# Mutating an antibody Fv against the B5 domain of phenylalanine–tRNA ligase

The starting design, an antibody Fv, had no reliably predicted position on its target, the B5 domain of the phenylalanine–tRNA ligase beta subunit from Escherichia coli O157:H7. All structures and effects were computed, with nothing measured in a laboratory.

Target: PKRATITLRRSKLDRLIGHHIADEQVTDILRRLGCEVTEGKDEWQAVAPSWRFDMEIEEDLVEEVARVYGYNNIPD

Starting design: VH: QVQLQQWGAGLLKPSETLSLTCAVYGGELEIFNLSWIRQPPGKGLEWIGEIRPSGYTNYNPSLKSRVTMSVDTSKNQFSLKVSSVTAADTAVYFCARYGFNGYPLEVWGKGTTVTVSS VL: QSVLTQPPSASGTPGQRVSISCSGSSSNIGRTFVWWYQQLPGTAPKLLIFFNRRRPSGVPDRFSGSKSGTSASLAISGLRSEDEADYYCAADEDNSDYLVFGTGTKVTVL

Each mutant was built from and compared with the incumbent, the best design so far. Numbering is sequential along each chain. Binder residues are labelled heavy or light, and unlabelled residues belong to the target.

## Mutant 1

Heavy Phe100→Asn + light Asp97→Trp altered CDR-H3 and CDR-L3 residues with no assignable contacts. The binder was expected to bind less tightly. Its position remained uncertain, so no contacts explained the decline.

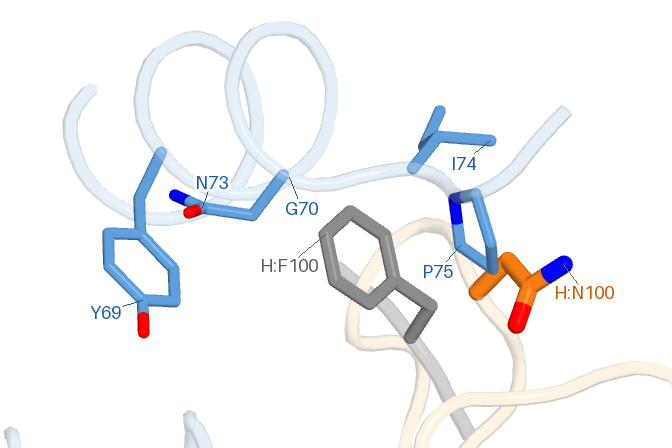
Heavy Phe100→Asn near target Tyr69, Ile74 and Pro75, with the old side chain gray, the new one orange and target residues blue. The close-ups each come from a single predicted structure, whose polar contacts are dashed; the text goes by what most predictions agree on, which may be fewer bonds.

## Mutant 2

Heavy Glu50→Gln + light Asp97→Gln neutralized two acids whose partners were unknown. Compared with the incumbent, this produced looser predicted binding. No dependable pose emerged, although the result hinted that negative charge was useful.

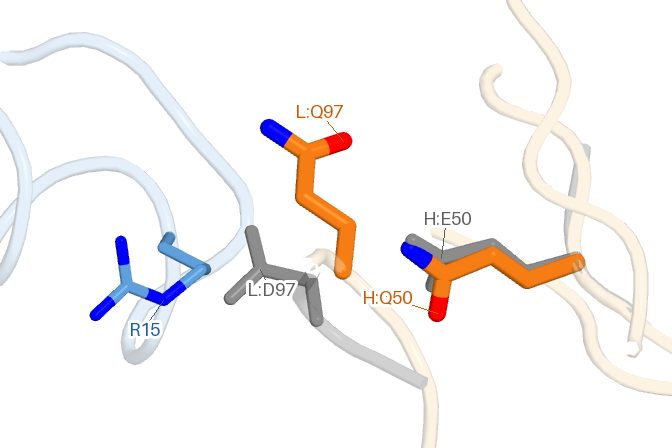
Light Asp97→Gln + heavy Glu50→Gln near target Arg15, with the old binder laid onto the new pose.

## Mutant 3

Heavy Phe32→Tyr + heavy Phe100→Ile + heavy Gly102→Leu changed three loop residues without established contacts. Predicted binding went up, and this mutant became the incumbent.

In the pose that emerged, heavy Tyr32 rested against His19, heavy Ile100 grazed Pro75, and heavy Leu102 lay against Ile17, His19 and Tyr69. Covering this largely nonpolar patch plausibly helped, though no mutation was tested alone.

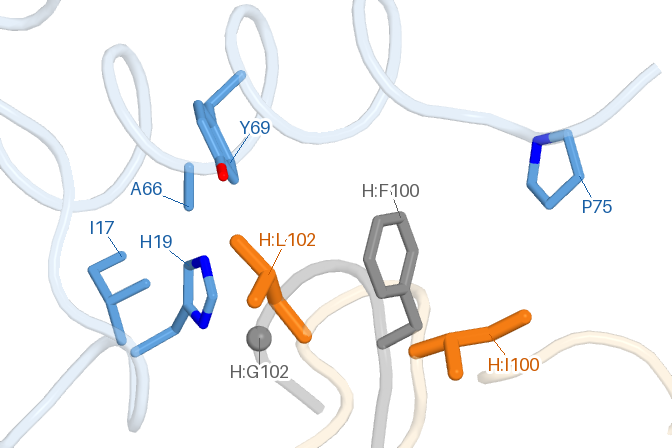
Heavy Gly102→Leu + heavy Phe100→Ile near target Ile17, His19, Tyr69 and Pro75, with the old binder superimposed.

## Mutant 4

Heavy Glu30→Ser + heavy Asn101→Leu + heavy Leu102→Gly + light Thr32→Gly removed the leucine on that patch. Heavy Glu30 had no steady partner, heavy Asn101 had brushed Ile74, and light Thr32 had skimmed Lys12 and Glu59. Predicted binding suffered. The pose became uncertain, perhaps because this incumbent relied on heavy Leu102 for anchoring.

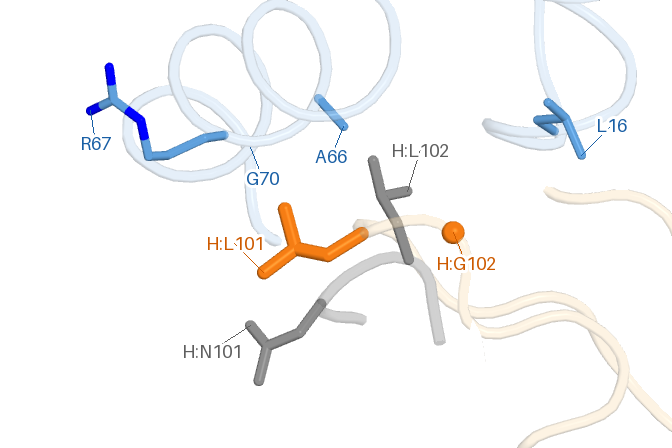
Heavy Leu102→Gly + heavy Asn101→Leu near target Leu16 and Ala66, with the old binder superimposed.

## Mutant 5

The mutations were heavy Pro104→Lys + light Asp94→Asn + light Tyr98→Thr. The proline had no consistent contact, the aspartate had salt-bridged Arg9 and Lys12 near the like-charged Glu58, and the tyrosine had grazed Arg15. The modelled binder held the target less firmly. Without a clear pose, the cause stayed unresolved.

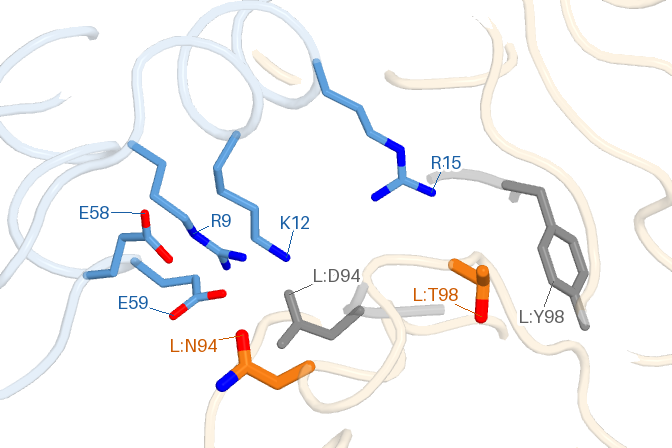
Light Asp94→Asn + light Tyr98→Thr near target Arg9, Lys12, Arg15 and Glu58.

## Mutant 6

Heavy Arg52→Asn + light Leu99→Tyr replaced two residues at the fringe of Arg15, the arginine also brushing Ser11 and Asp14. The binder was expected to bind slightly more tightly, and both mutations were kept.

Light Tyr99 leaned on Arg15, while heavy Asn52 made no steady contact. Heavy Glu30 gained a hydrogen bond to His19, and heavy Leu102 traded His19 for Ala66. Arg15 may have preferred an aromatic neighbor and less positive charge nearby.

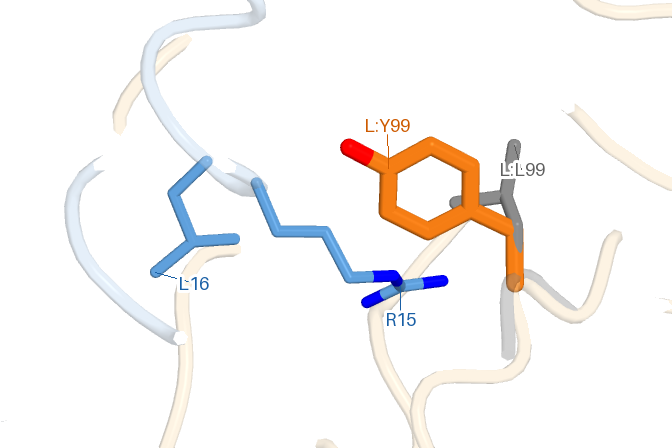
Light Leu99→Tyr near target Arg15 and Leu16.

## Mutant 7

Heavy Tyr32→Leu + heavy Glu50→Trp + light Asp94→Tyr replaced, respectively, a ring against His19, a salt bridge to Arg15, and salt bridges to Arg9 and Lys12. The combination produced far looser predicted binding. No reliable pose remained, plausibly because bulky neutral rings could not replace two acids facing basic residues.

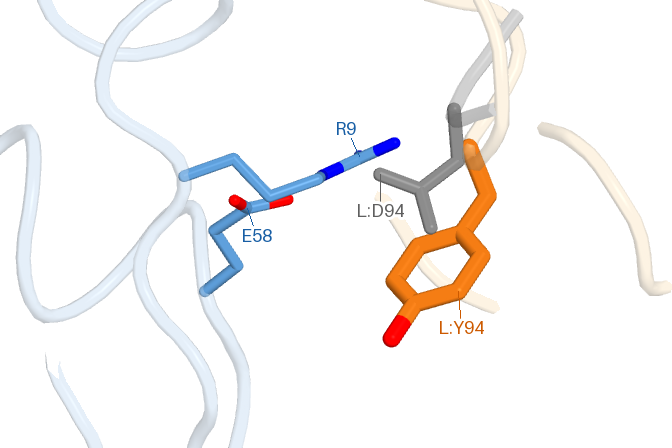
Light Asp94→Tyr near target Arg9 and Glu58, with the old binder superimposed.

## Mutant 8

Heavy Asn101→Leu + heavy Leu102→Gly + light Arg54→Lys moved the CDR-H3 leucine back one position. The asparagine had brushed Ile74, the leucine had covered Ile17, Ala66 and Tyr69, and the arginine had salt-bridged Glu63. Predicted binding stayed about level, and the incumbent was retained.

Heavy Leu101 met Tyr69 and Gly70, both new heavy residues formed backbone hydrogen bonds with Ile17, and light Lys54 kept the bridge. Here one leucine apparently substituted for the other, although the same swap had accompanied a decline in mutant 4.

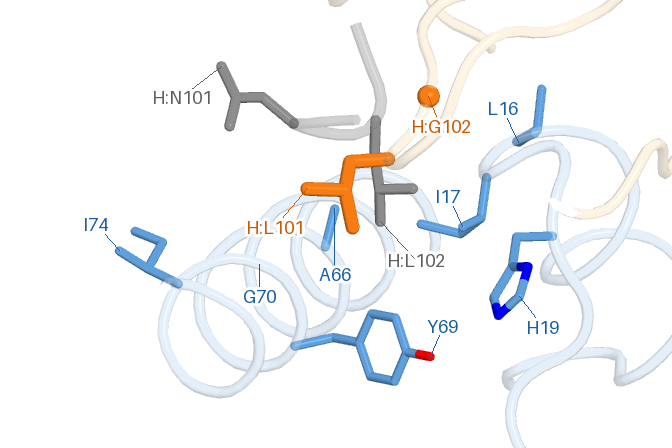
Heavy Leu102→Gly + heavy Asn101→Leu near target Ile17, Tyr69 and Gly70.

## Mutant 9

This mutant carried heavy Asn33→Leu + heavy Tyr98→Phe + light Arg54→Lys + light Tyr98→Thr. Heavy Asn33 had paired backbones with Gly18, and heavy Tyr98 had hydrogen-bonded to the backbone of Arg15 and Leu16. The light residues had bridged Glu63 and grazed Arg15, respectively. Predicted binding was essentially unaffected, and the incumbent stayed.

Heavy Leu33 preserved the backbone bond, heavy Phe98 kept only packing, and light Lys54 touched Glu63 without a bridge. New packing on His19 and Asp76 may have offset the losses.

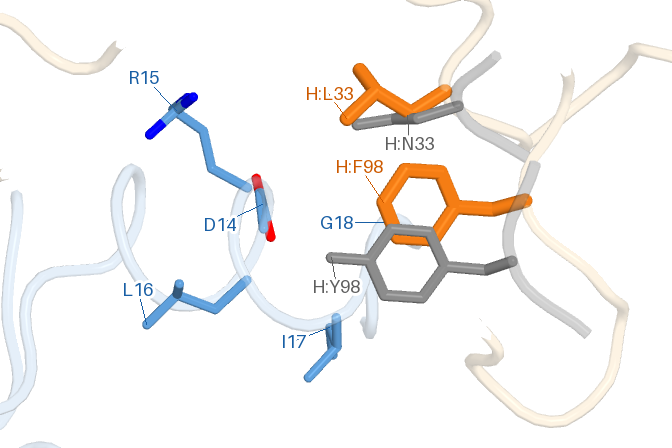
Heavy Tyr98→Phe + heavy Asn33→Leu near target Arg15, Leu16, Ile17 and Gly18.

## Mutant 10

Heavy Tyr98→Phe + light Thr32→Asn + light Asp94→Asn + light Tyr99→Leu altered, in order, the backbone-binding hydroxyl, a faint Glu59 contact, the bridges to Arg9 and Lys12, and the ring against Arg15. The modelled binder held the target far less firmly. Its pose was undefined, possibly because several contacts around one helix were weakened together.

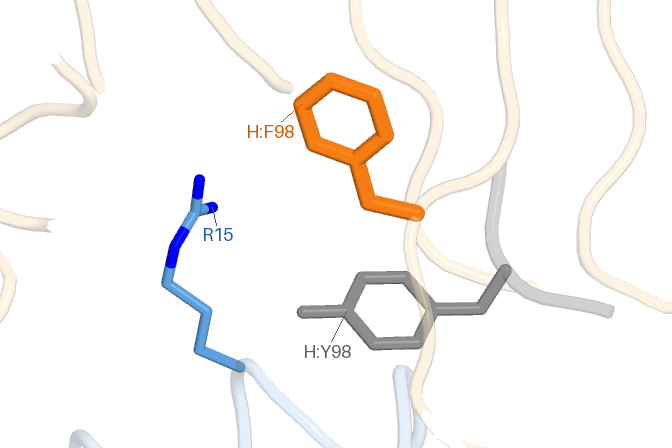
Heavy Tyr98→Phe near target Arg15, with the old binder superimposed.

## Mutant 11

The mutations were heavy Ile31→Glu + heavy Asn33→Leu + heavy Asn101→Leu + light Asp94→Asn. The old residues had, respectively, grazed His19, paired backbones with Gly18, brushed Ile74, and bridged Arg9 and Lys12. Predicted binding went up sharply, and all four were carried forward.

The pose shifted. Heavy Leu101 nestled against His19, Ile21 and Tyr69 as heavy Leu102 left Ala66 and Tyr69. Backbone hydrogen bonds joined heavy Glu31 to His19, heavy Leu33 to Gly18 and heavy Ile100 to Ile17, while light Asn94 hydrogen-bonded to Arg9 and Lys12. Nonpolar burial with added backbone pairing probably helped. Three of these mutations had appeared in level or poorer mutants, so context seemed to matter.

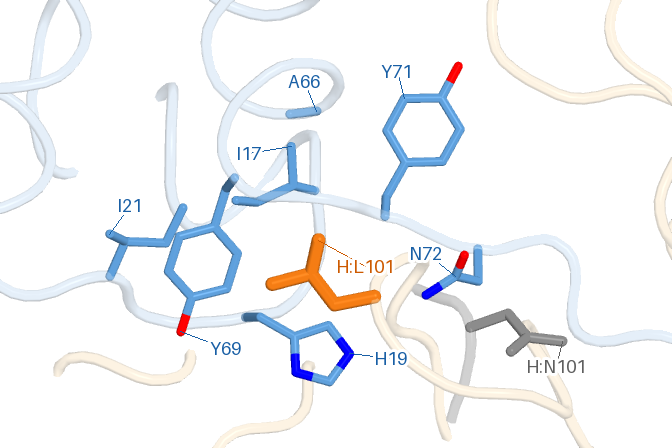
Heavy Asn101→Leu near target His19, Ile21 and Tyr69, with the old binder superimposed.

## Mutant 12

Heavy Glu31→Ser + heavy Tyr103→Thr shortened a residue backbone-bonded to His19 and another that skimmed Asn72. The binder was expected to bind far less tightly. It lost its defined pose, which those modest contacts did not explain.

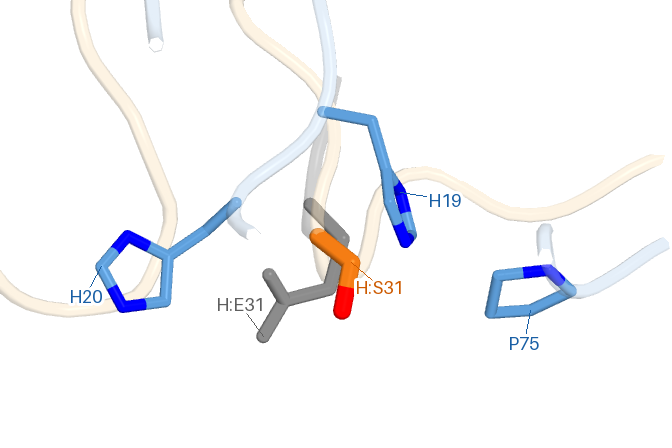
Heavy Glu31→Ser near target His19 and His20.

## Mutant 13

Heavy Tyr103→Val + heavy Leu105→Ser + light Phe51→Ala trimmed side chains that had skimmed Asn72, rested on Asn73 and covered Leu16, respectively. This produced far looser predicted binding than the incumbent's.

Heavy Val103 reached Ile74, but the other two lost steady contact, and hydrogen bonds to the Leu16 and Ile17 backbone disappeared. The larger side chains may have braced that bonding.

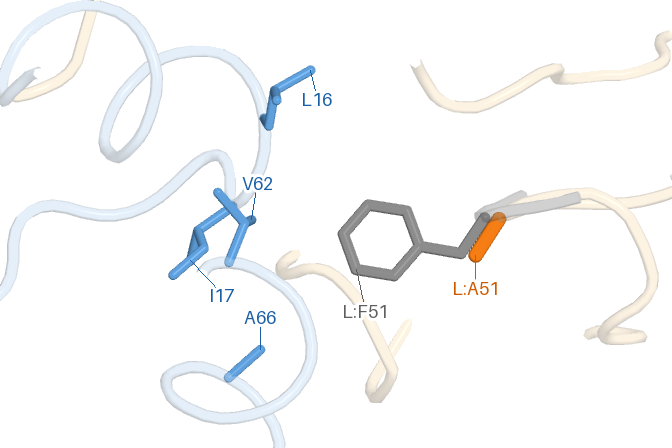
Light Phe51→Ala near target Leu16, Ile17, Val62 and Ala66.

## Mutant 14

Heavy Tyr103→Phe + light Asp97→Tyr changed the ring beside Asn72 and an acid bridging Lys12 and Arg15. Predicted binding suffered badly, and no dependable pose remained. Losing the bridges was a likely cause, though every mutant altering heavy Tyr103 had also fallen steeply.

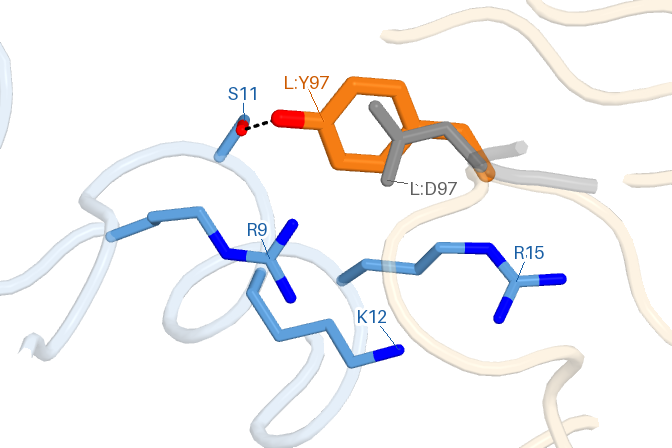
Light Asp97→Tyr near target Lys12 and Arg15.

## Mutant 15

This mutant combined heavy Tyr32→Phe + light Arg54→Lys + light Tyr99→Leu. Heavy Tyr32 had brushed Gly18 and His19, light Arg54 had bridged Glu63 and lain against Tyr71, and light Tyr99 had grazed Arg15. The modelled binder held the target far less firmly. Pose and cause were both unclear, although the lysine had been tolerated earlier, whereas light Leu99 had also featured in mutant 10.

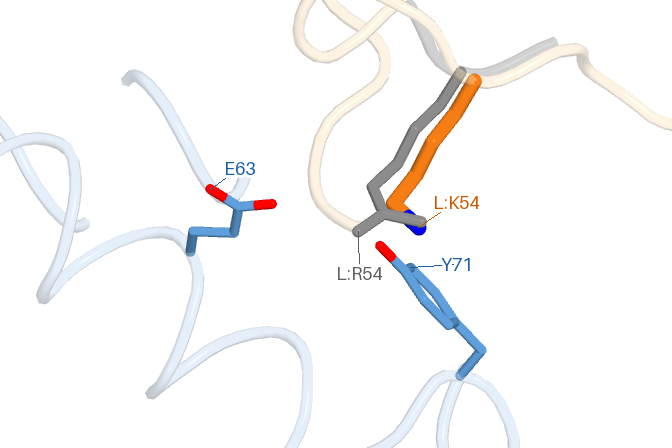
Light Arg54→Lys near target Glu63 and Tyr71.

## Mutant 16

The mutations were heavy Leu101→Gln + heavy Leu105→Ser + light Asn94→Tyr + light Asp97→Leu. The leucines had covered the Tyr69 patch and Asn73, while the light residues had engaged Arg9, Lys12 and Arg15. Predicted binding went down.

Heavy Gln101 only grazed Gly70, heavy Ser105 lost contact, and light Tyr94 kept a backbone bond to Arg9. Light Leu97 lay against Lys12 and Arg15 but could not pair with their charges. Polar groups at nonpolar contacts, and the reverse, probably fitted poorly.

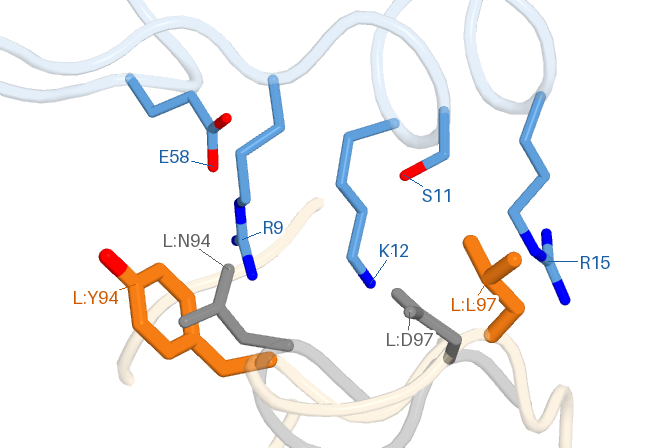
Light Asp97→Leu + light Asn94→Tyr near target Arg9, Lys12 and Arg15.

## Mutant 17

Heavy Glu31→Ser + heavy Leu101→Ile + heavy Leu102→Ser + light Thr32→Asn changed three residues around His19 and one that skimmed Glu59. The binder was expected to bind far less tightly. It could not be placed reliably; a poorer CDR-H3 fit was one possibility, and heavy Ser31, shared with mutant 12, another.

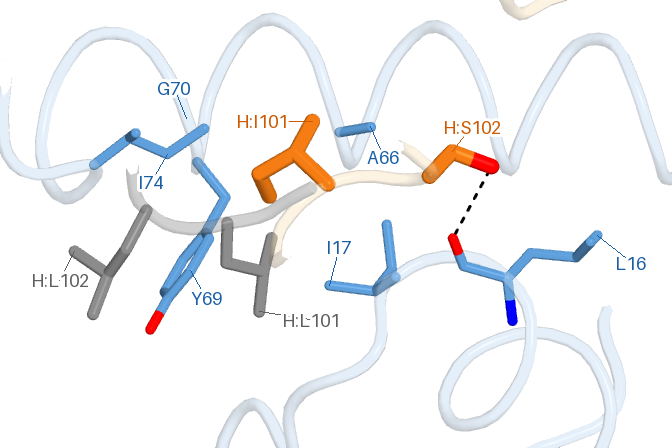
Heavy Leu101→Ile + heavy Leu102→Ser near target Ile17, Ala66 and Tyr69, with the old binder superimposed.

## Mutant 18

This mutant carried heavy Glu31→Leu + heavy Pro53→Leu + light Phe50→Asn + light Arg54→Tyr. The glutamate had bonded to His19, and the proline had fitted against Asp14, Gly18, His19 and His20. Both light residues had contacted Tyr71, the arginine also bridging Glu63. The set produced far looser predicted binding.

In a shifted pose, heavy Leu31 lay against His19 and His20, but the other three had no steady partners. Losing anchors on both chains probably outweighed that packing.

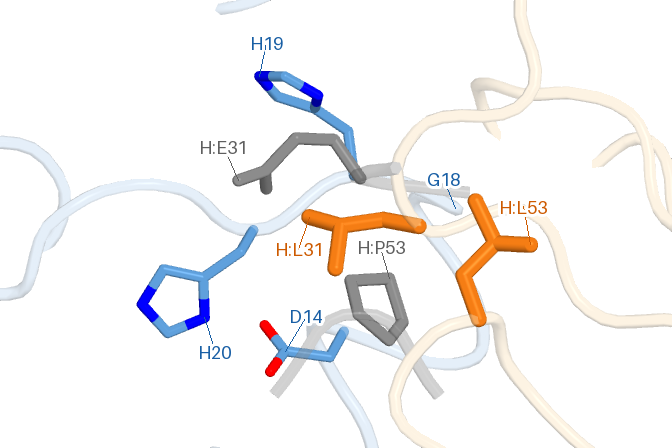
Heavy Glu31→Leu + heavy Pro53→Leu near target Asp14, Gly18, His19 and His20.

## Mutant 19

Heavy Leu101→His + light Asp92→Tyr replaced the leucine on His19, Ile21 and Tyr69 and an acid that bridged Lys12 and Arg15 while touching Leu16. Predicted binding suffered severely. The pose became uncertain, plausibly because nonpolar packing and charge pairing were disturbed together.

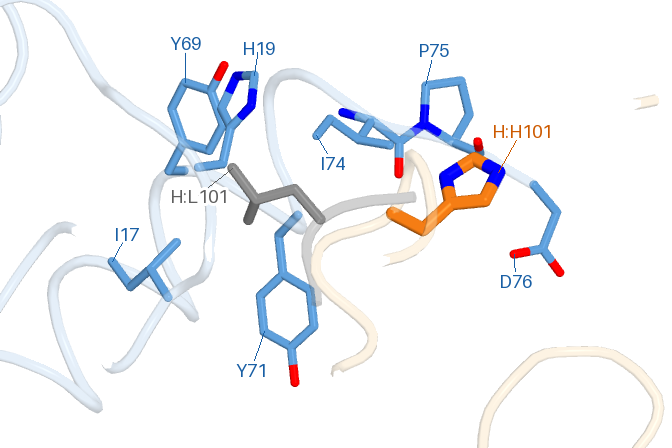
Heavy Leu101→His near target Ile17, His19 and Tyr69.

## The best design and what the target favored

Mutant 11 was the best design, with far stronger predicted binding than the start and a moderately confident interface. It combined the mutations of mutants 3, 6 and 11.

Final design: VH: QVQLQQWGAGLLKPSETLSLTCAVYGGELEEYLLSWIRQPPGKGLEWIGEINPSGYTNYNPSLKSRVTMSVDTSKNQFSLKVSSVTAADTAVYFCARYGILLYPLEVWGKGTTVTVSS VL: QSVLTQPPSASGTPGQRVSISCSGSSSNIGRTFVWWYQQLPGTAPKLLIFFNRRRPSGVPDRFSGSKSGTSASLAISGLRSEDEADYYCAADENNSDYYVFGTGTKVTVL

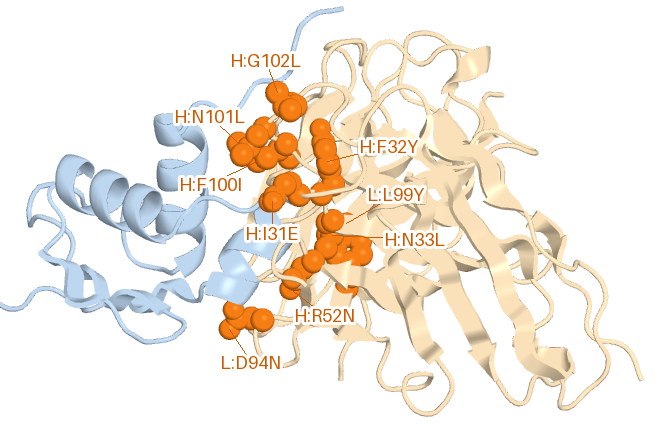
The final complex, with the target pale blue, the binder pale orange and side chains differing from the start as orange spheres.

Because mutations always came in groups, preferences at single positions remained inferences. The predictions favored acids at heavy 50, light 92 and light 97, facing the basic patch of Lys12 and Arg15, while a neutral hydrogen-bonding asparagine sufficed at light 94. The acidic helix took the opposite charge, with light Arg53 and light Arg54 on Glu63 and light Lys67 on Glu59.

For packing, the predictions favored leucine at heavy 101 against His19, Ile21 and Tyr69, proline at heavy 53, leucine at heavy 105, and aromatic rings at light 33, 35, 50 and 51 over Leu16 and Tyr71. The stretch from Leu16 to His19 was held by hydrogen bonds from the heavy Tyr98 side chain and the backbones of heavy 31, 33 and 100.

The predictions disfavored combinations that removed the acids facing Arg15, shrank the nonpolar anchors or made them polar, or replaced heavy Glu31, heavy Tyr103 or light Tyr99, however modest their contacts appeared.